Side-chain substitutions in a minibinder against a Haliscomenobacter helix-turn-helix domain protein

A phenylalanine lay at the heart of the site on the target, a helix-turn-helix domain protein from Haliscomenobacter. Its ring met both the first and fourth helices of a 93-residue minibinder, within a hydrophobic patch bordered by loops and charged side chains. All structures and effects on binding were computed, not measured.

Target sequence: MNTVITPKIVASNVRIWRGHLGIKQHVVAAELGVCRKWYGDLENGRVRFKVDQLLVIAQLFNISPGEFFKEKIDFEKQKIAPPRI

Starting binder sequence: MSELEKKIEALTPEGVEVLKVILRQRGANPSKEELLKVMEKVRKAESEEEIEQIAKDLVEKIKKEEGVEFSEEDKEFILWVLLFMKAAFKSLQ

Each candidate was made from and compared with the template, the best design at that point, which was initially the starting binder.

Following I22V+Q25M+F84T, binding was predicted to be far weaker, and no reliable complex emerged. In the template, binder Phe84 rested against target Val51, Leu54, Leu55, Pro65 and Phe69, while binder Ile22 met target Ile5. Binder Gln25 hydrogen-bonded to target Glu71 and the backbone of Thr3 and Ile5. Methionine could not be expected to replace those bonds, and the other substitutions removed hydrophobic bulk.

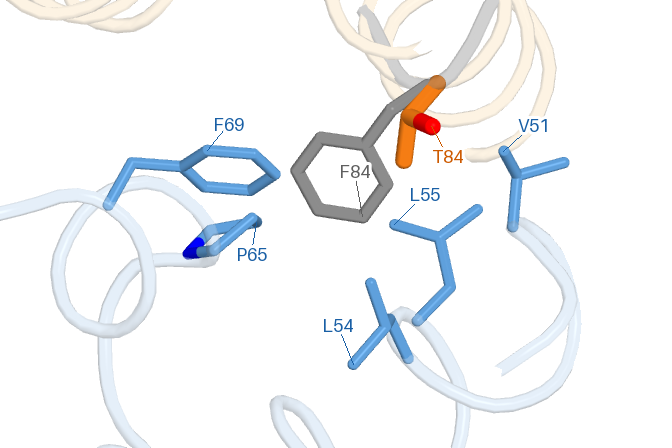
F84T beside target Val51, Leu54, Leu55, Pro65 and Phe69, with the old side chain gray, the new one orange and target residues blue. Dashes in these pictures mark polar contacts in a single prediction; a bond that most other predictions lack is treated as absent in the text.

The prediction for E14Q+I22L+E76L was a large loss, with no dependable binding geometry. Binder Glu14 had hydrogen-bonded to target Ser64 and the Gly66 backbone, where a neutral amide may be a weaker acceptor. Leucine also reshaped the side chain facing target Ile5 and removed an acid near target Arg48.

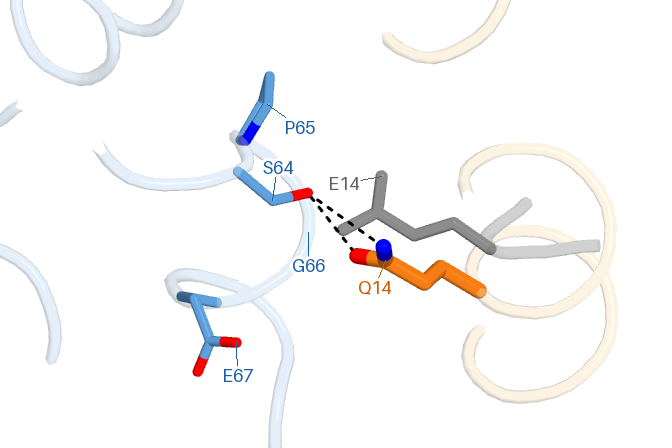
E14Q beside target Ser64, Pro65, Gly66 and Glu67.

The E14Q+A87I candidate was modelled as a far worse binder and could not be placed with confidence. Besides neutralizing binder Glu14, it enlarged Ala87, which had grazed target Val51, Asp52 and Leu55. Weaker hydrogen bonding or crowding could have been responsible.

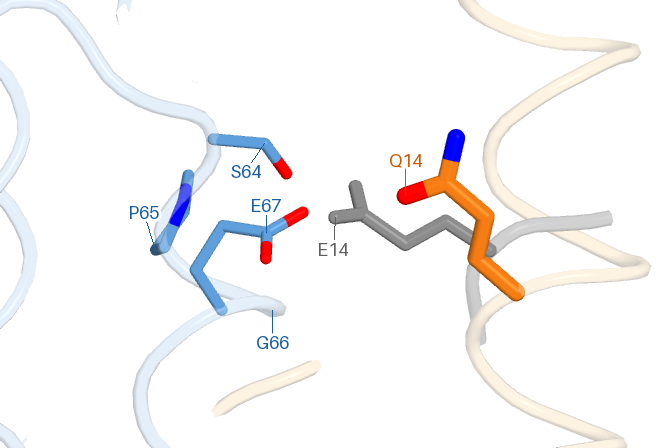
E14Q and the target segment from Ser64 to Glu67.

The computed consequence of E14A+Q25N+F84V was greatly weakened binding, without a settled pose. Alanine removed the group that had bonded to target Ser64, asparagine shortened the reach toward the target's Thr3 and Ile5 backbone, and valine offered the hydrophobic patch much less surface.

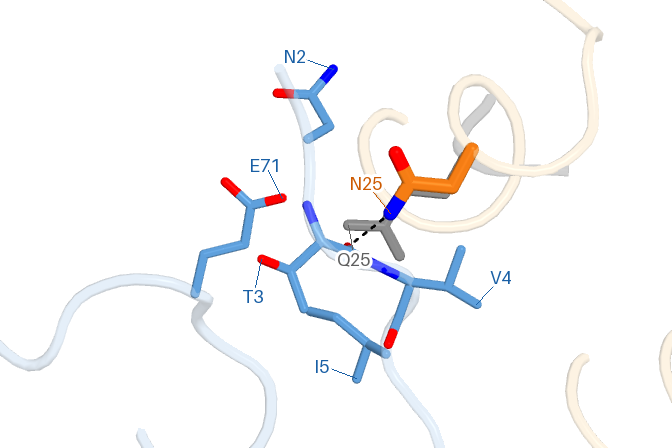
Q25N beside target Thr3, Val4, Ile5 and Glu71.

E14L+F84D was predicted to make the binder bind far worse, and its placement was uncertain. Both substitutions appeared mismatched: leucine could not hydrogen-bond to target Ser64, and aspartate would have buried a charge among nonpolar side chains.

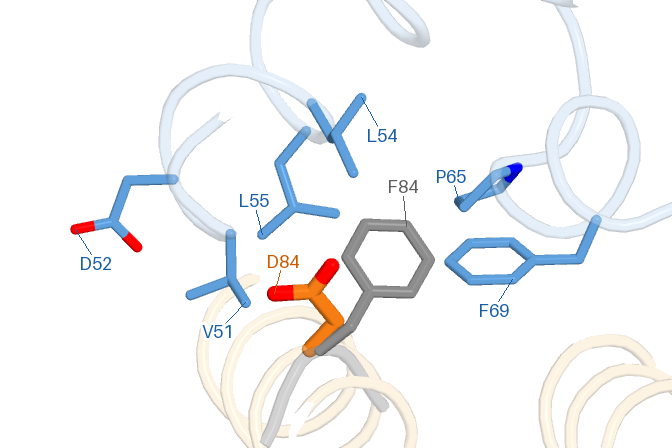
F84D beside target Val51, Leu54, Leu55, Pro65 and Phe69.

After V18I+V21W+I22V, the target was expected to be bound much less well. Along the binder's first helix, Val18, Val21 and Ile22 had contacted target Phe69, Glu71 and Ile5, respectively. Redistributing their bulk may have kept the helix from seating, although no trustworthy pose was available to show this.

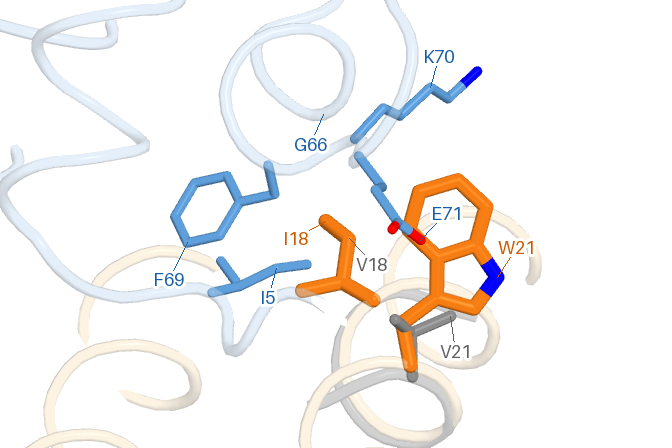
V21W and V18I near target Ile5, Gly66, Phe69, Lys70 and Glu71.

For I22L+W80V+L83M, the computed call was a large loss, with the complex unresolved. Binder Trp80 had spanned target Pro7, Val10, Arg48, Phe49, Val51, Leu54 and Phe69 and hydrogen-bonded to the Phe49 backbone. Valine lacked both the indole's breadth and its donor. That was a plausible cause, but it was not separated from the milder changes near target Ile5 and Val51.

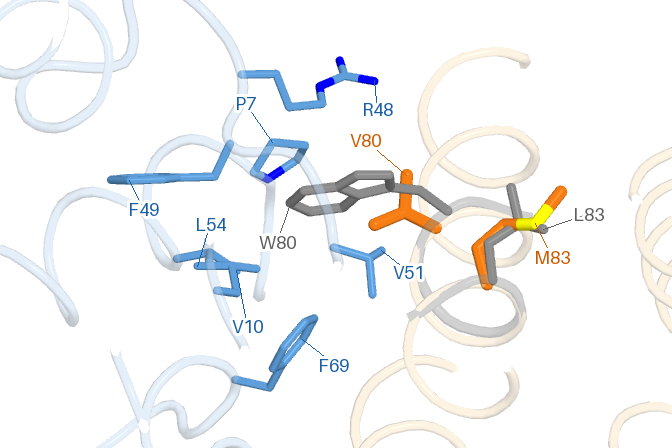
W80V and L83M with target Pro7, Val10, Arg48, Phe49, Val51, Leu54 and Phe69.

The V18L+F77L+A87V candidate was a far poorer predicted binder and had no convincing pose. Binder Phe77 had lain against target Ile5, Thr6, Pro7, Val10 and Phe69. Leucine probably covered this surface less fully, while the enlarged binder residues 18 and 87 may have crowded the interface.

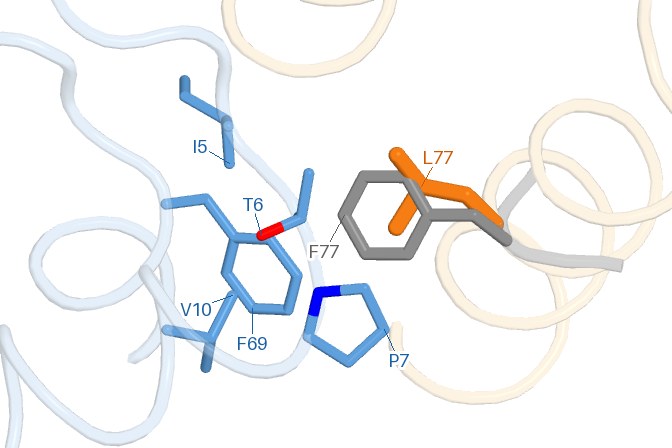
F77L beside target Ile5, Thr6, Pro7, Val10 and Phe69.

The modelled result of Q25E+F84Y was sharply weakened binding, again without a reliable structure. Glutamate lacked glutamine's hydrogen-bond donor and would have approached the like charge of target Glu71. Tyrosine kept the ring but added a hydroxyl that may have been costly to bury.

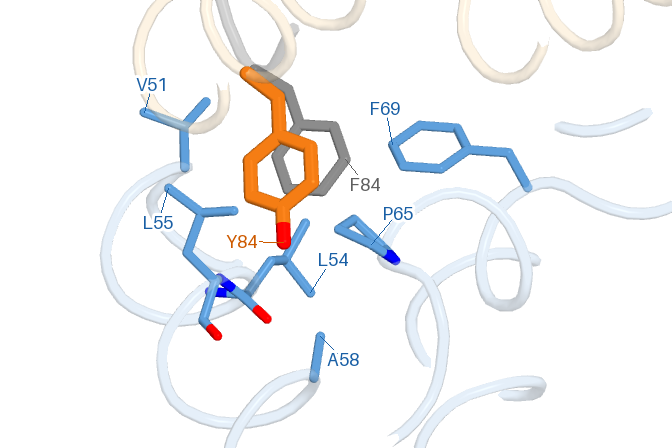
F84Y beside target Val51, Leu54, Leu55, Ala58, Pro65 and Phe69.

V18A+F84I made predicted binding far worse, although this candidate retained a pose. Binder Ala18 only brushed target Phe69, and binder Ile84 reached target Val51, Leu54 and Phe69 but no longer Leu55 or Pro65. Elsewhere, binder Glu14 lost its hydrogen bond and packing with target Gly66, and binder Gln25 stopped packing against target Ile5. These losses suggested that the hydrophobic side chains also helped position the polar ones.

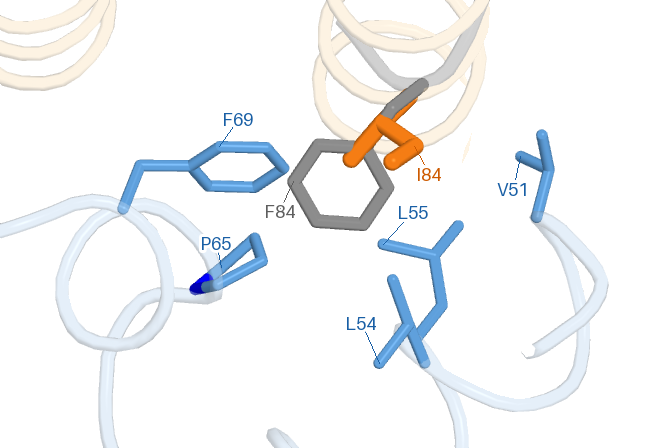
F84I beside target Val51, Leu54, Leu55, Pro65 and Phe69.

With E14N+V21H+A87F, the target was predicted to be held far more weakly, in no well-defined arrangement. Asparagine may have fallen short of target Ser64 and Gly66, while the new rings demanded more room beside target Glu71 and around Val51, Asp52 and Leu55.

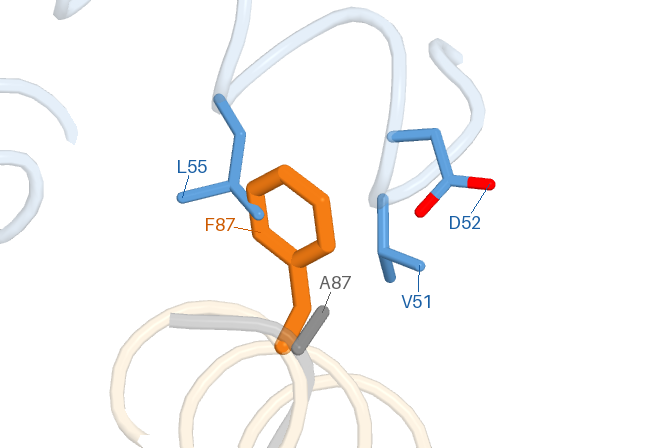
A87F beside target Val51, Asp52 and Leu55.

The computed verdict on I22T+F77Y+A88S was a large loss, and docking was indeterminate. Each substitution introduced a hydroxyl near nonpolar target surface, at Ile5, around Pro7 and Phe69, and at Leu55, respectively. Stripping water from those groups may have been unfavorable.

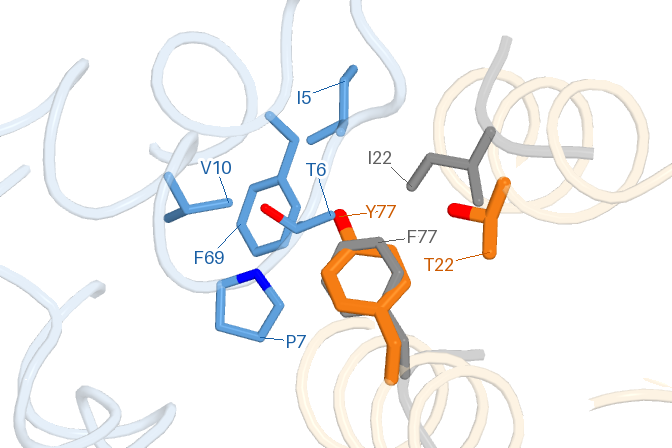
F77Y and I22T with target Ile5, Thr6, Pro7, Val10 and Phe69.

The E76D+L83E candidate was a better predicted binder and replaced the starting design as the template. Binder Glu76 had made only marginal contact with target Arg48, whereas the shorter Asp76 formed a salt bridge with it. Binder Glu83, like the leucine before it, just skimmed target Val51. The salt bridge was the likelier explanation, but neither substitution was tested alone.

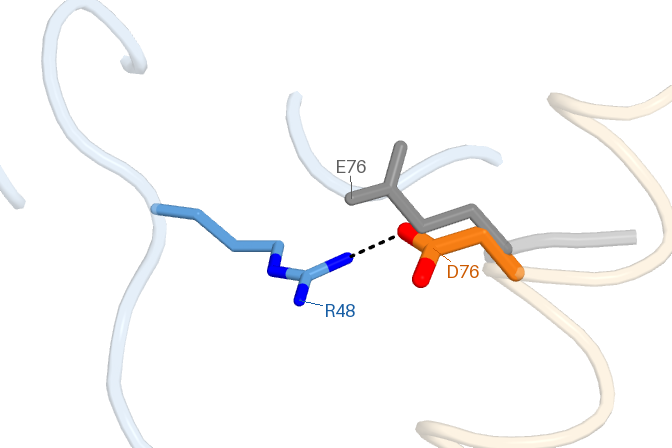
E76D beside target Arg48.

The expected consequence of Q25H+A87E was much weaker binding, and the template was kept. The contacts did not explain this, since binder His25 preserved glutamine's hydrogen bonds and packing. Binder Glu87 lost a faint contact with target Asp52, so repulsion between the acids was one possibility.

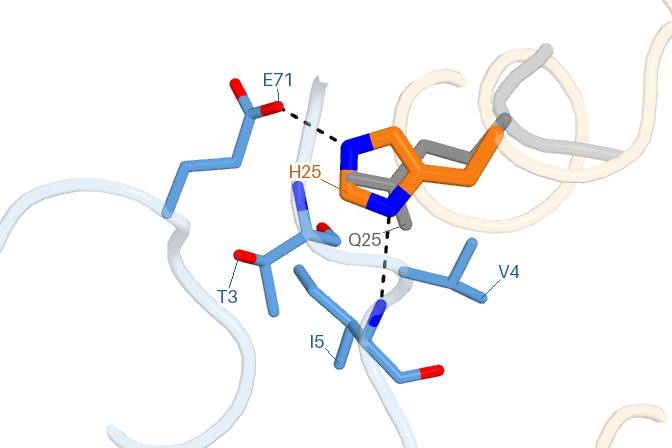
Q25H beside target Thr3, Val4, Ile5 and Glu71.

W80I+A87Q was computed to make binding far worse and yielded no credible complex. Like valine earlier, isoleucine could neither match the tryptophan's area nor replace its hydrogen bond to target Phe49. Glutamine added polar bulk near target Val51 and Leu55 and may also have contributed.

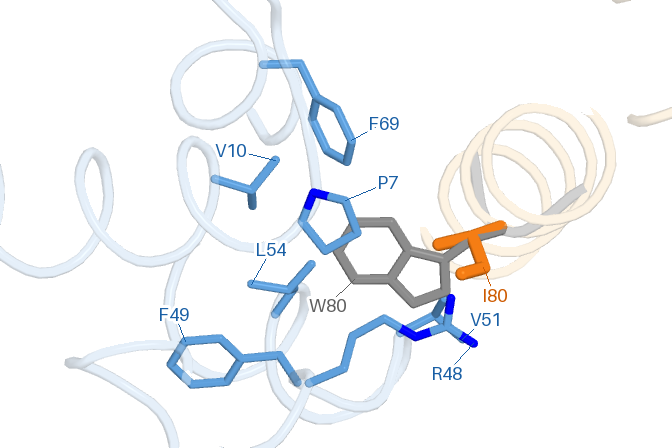
W80I with target Pro7, Val10, Arg48, Phe49, Val51, Leu54 and Phe69.

Following P13Q+E34T+I78L, predicted binding improved, and this candidate became the template. These binder positions, in the first, second and fourth helices, made no persistent target contact before or after, so direct contacts did not explain the gain. An effect on helix geometry or internal packing was possible.

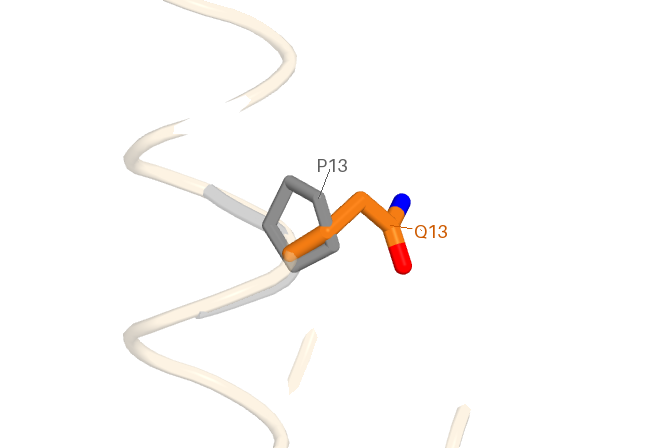
P13Q in the binder, with no target residue close enough to be drawn.

The prediction for V18N+Q25V+F77I was a large loss, with no secure pose, and the template stood. Asparagine put a polar group against target Phe69, and valine removed the amide that had bonded to target Thr3, Ile5 and Glu71. Isoleucine replaced the ring that had covered target Ile5, Thr6, Pro7 and Phe69. Any of these could have mattered.

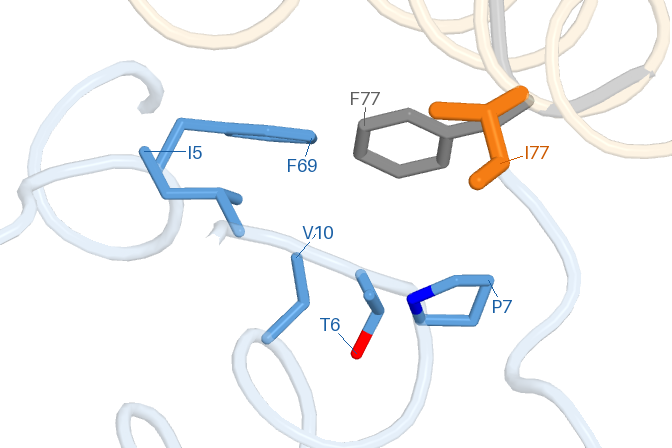
F77I beside target Ile5, Thr6, Pro7, Val10 and Phe69.

The best design overall carried P13Q+E34T+E76D+I78L+L83E and was predicted to bind far better than the starting binder. Its confidently modelled interface kept the salt bridge to target Arg48, while binder Glu83 and Ser91 now rested against target Val51 and Leu55, respectively.

Final binder sequence: MSELEKKIEALTQEGVEVLKVILRQRGANPSKETLLKVMEKVRKAESEEEIEQIAKDLVEKIKKEEGVEFSEEDKDFLLWVLEFMKAAFKSLQ

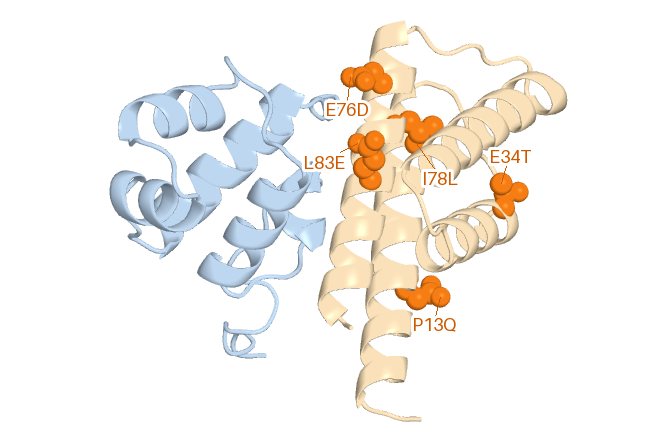
The whole final complex, with the target pale blue, the binder pale orange and side chains that differ from the start as orange spheres.

Because substitutions were always combined, preferences at single positions remained inferences. On the binder's fourth helix, the predictions favored aromatic Phe77, Trp80 and Phe84 around target Phe69, with the tryptophan bonded to the target's Phe49 backbone. They also favored binder Asp76, facing target Arg48, together with binder Glu83. On the first helix, they favored aliphatic Val18, Val21 and Ile22, flanked by a carboxylate at position 14 for target Ser64 and Gly66 and glutamine at position 25 for target Thr3, Ile5 and Glu71. Binder Arg26 and Val81 also made contacts but were never varied. The predictions disfavored combinations that shrank or hydroxylated the aromatic residues, reshaped the first helix's aliphatic contacts, replaced Glu14 or Gln25, or enlarged Ala87.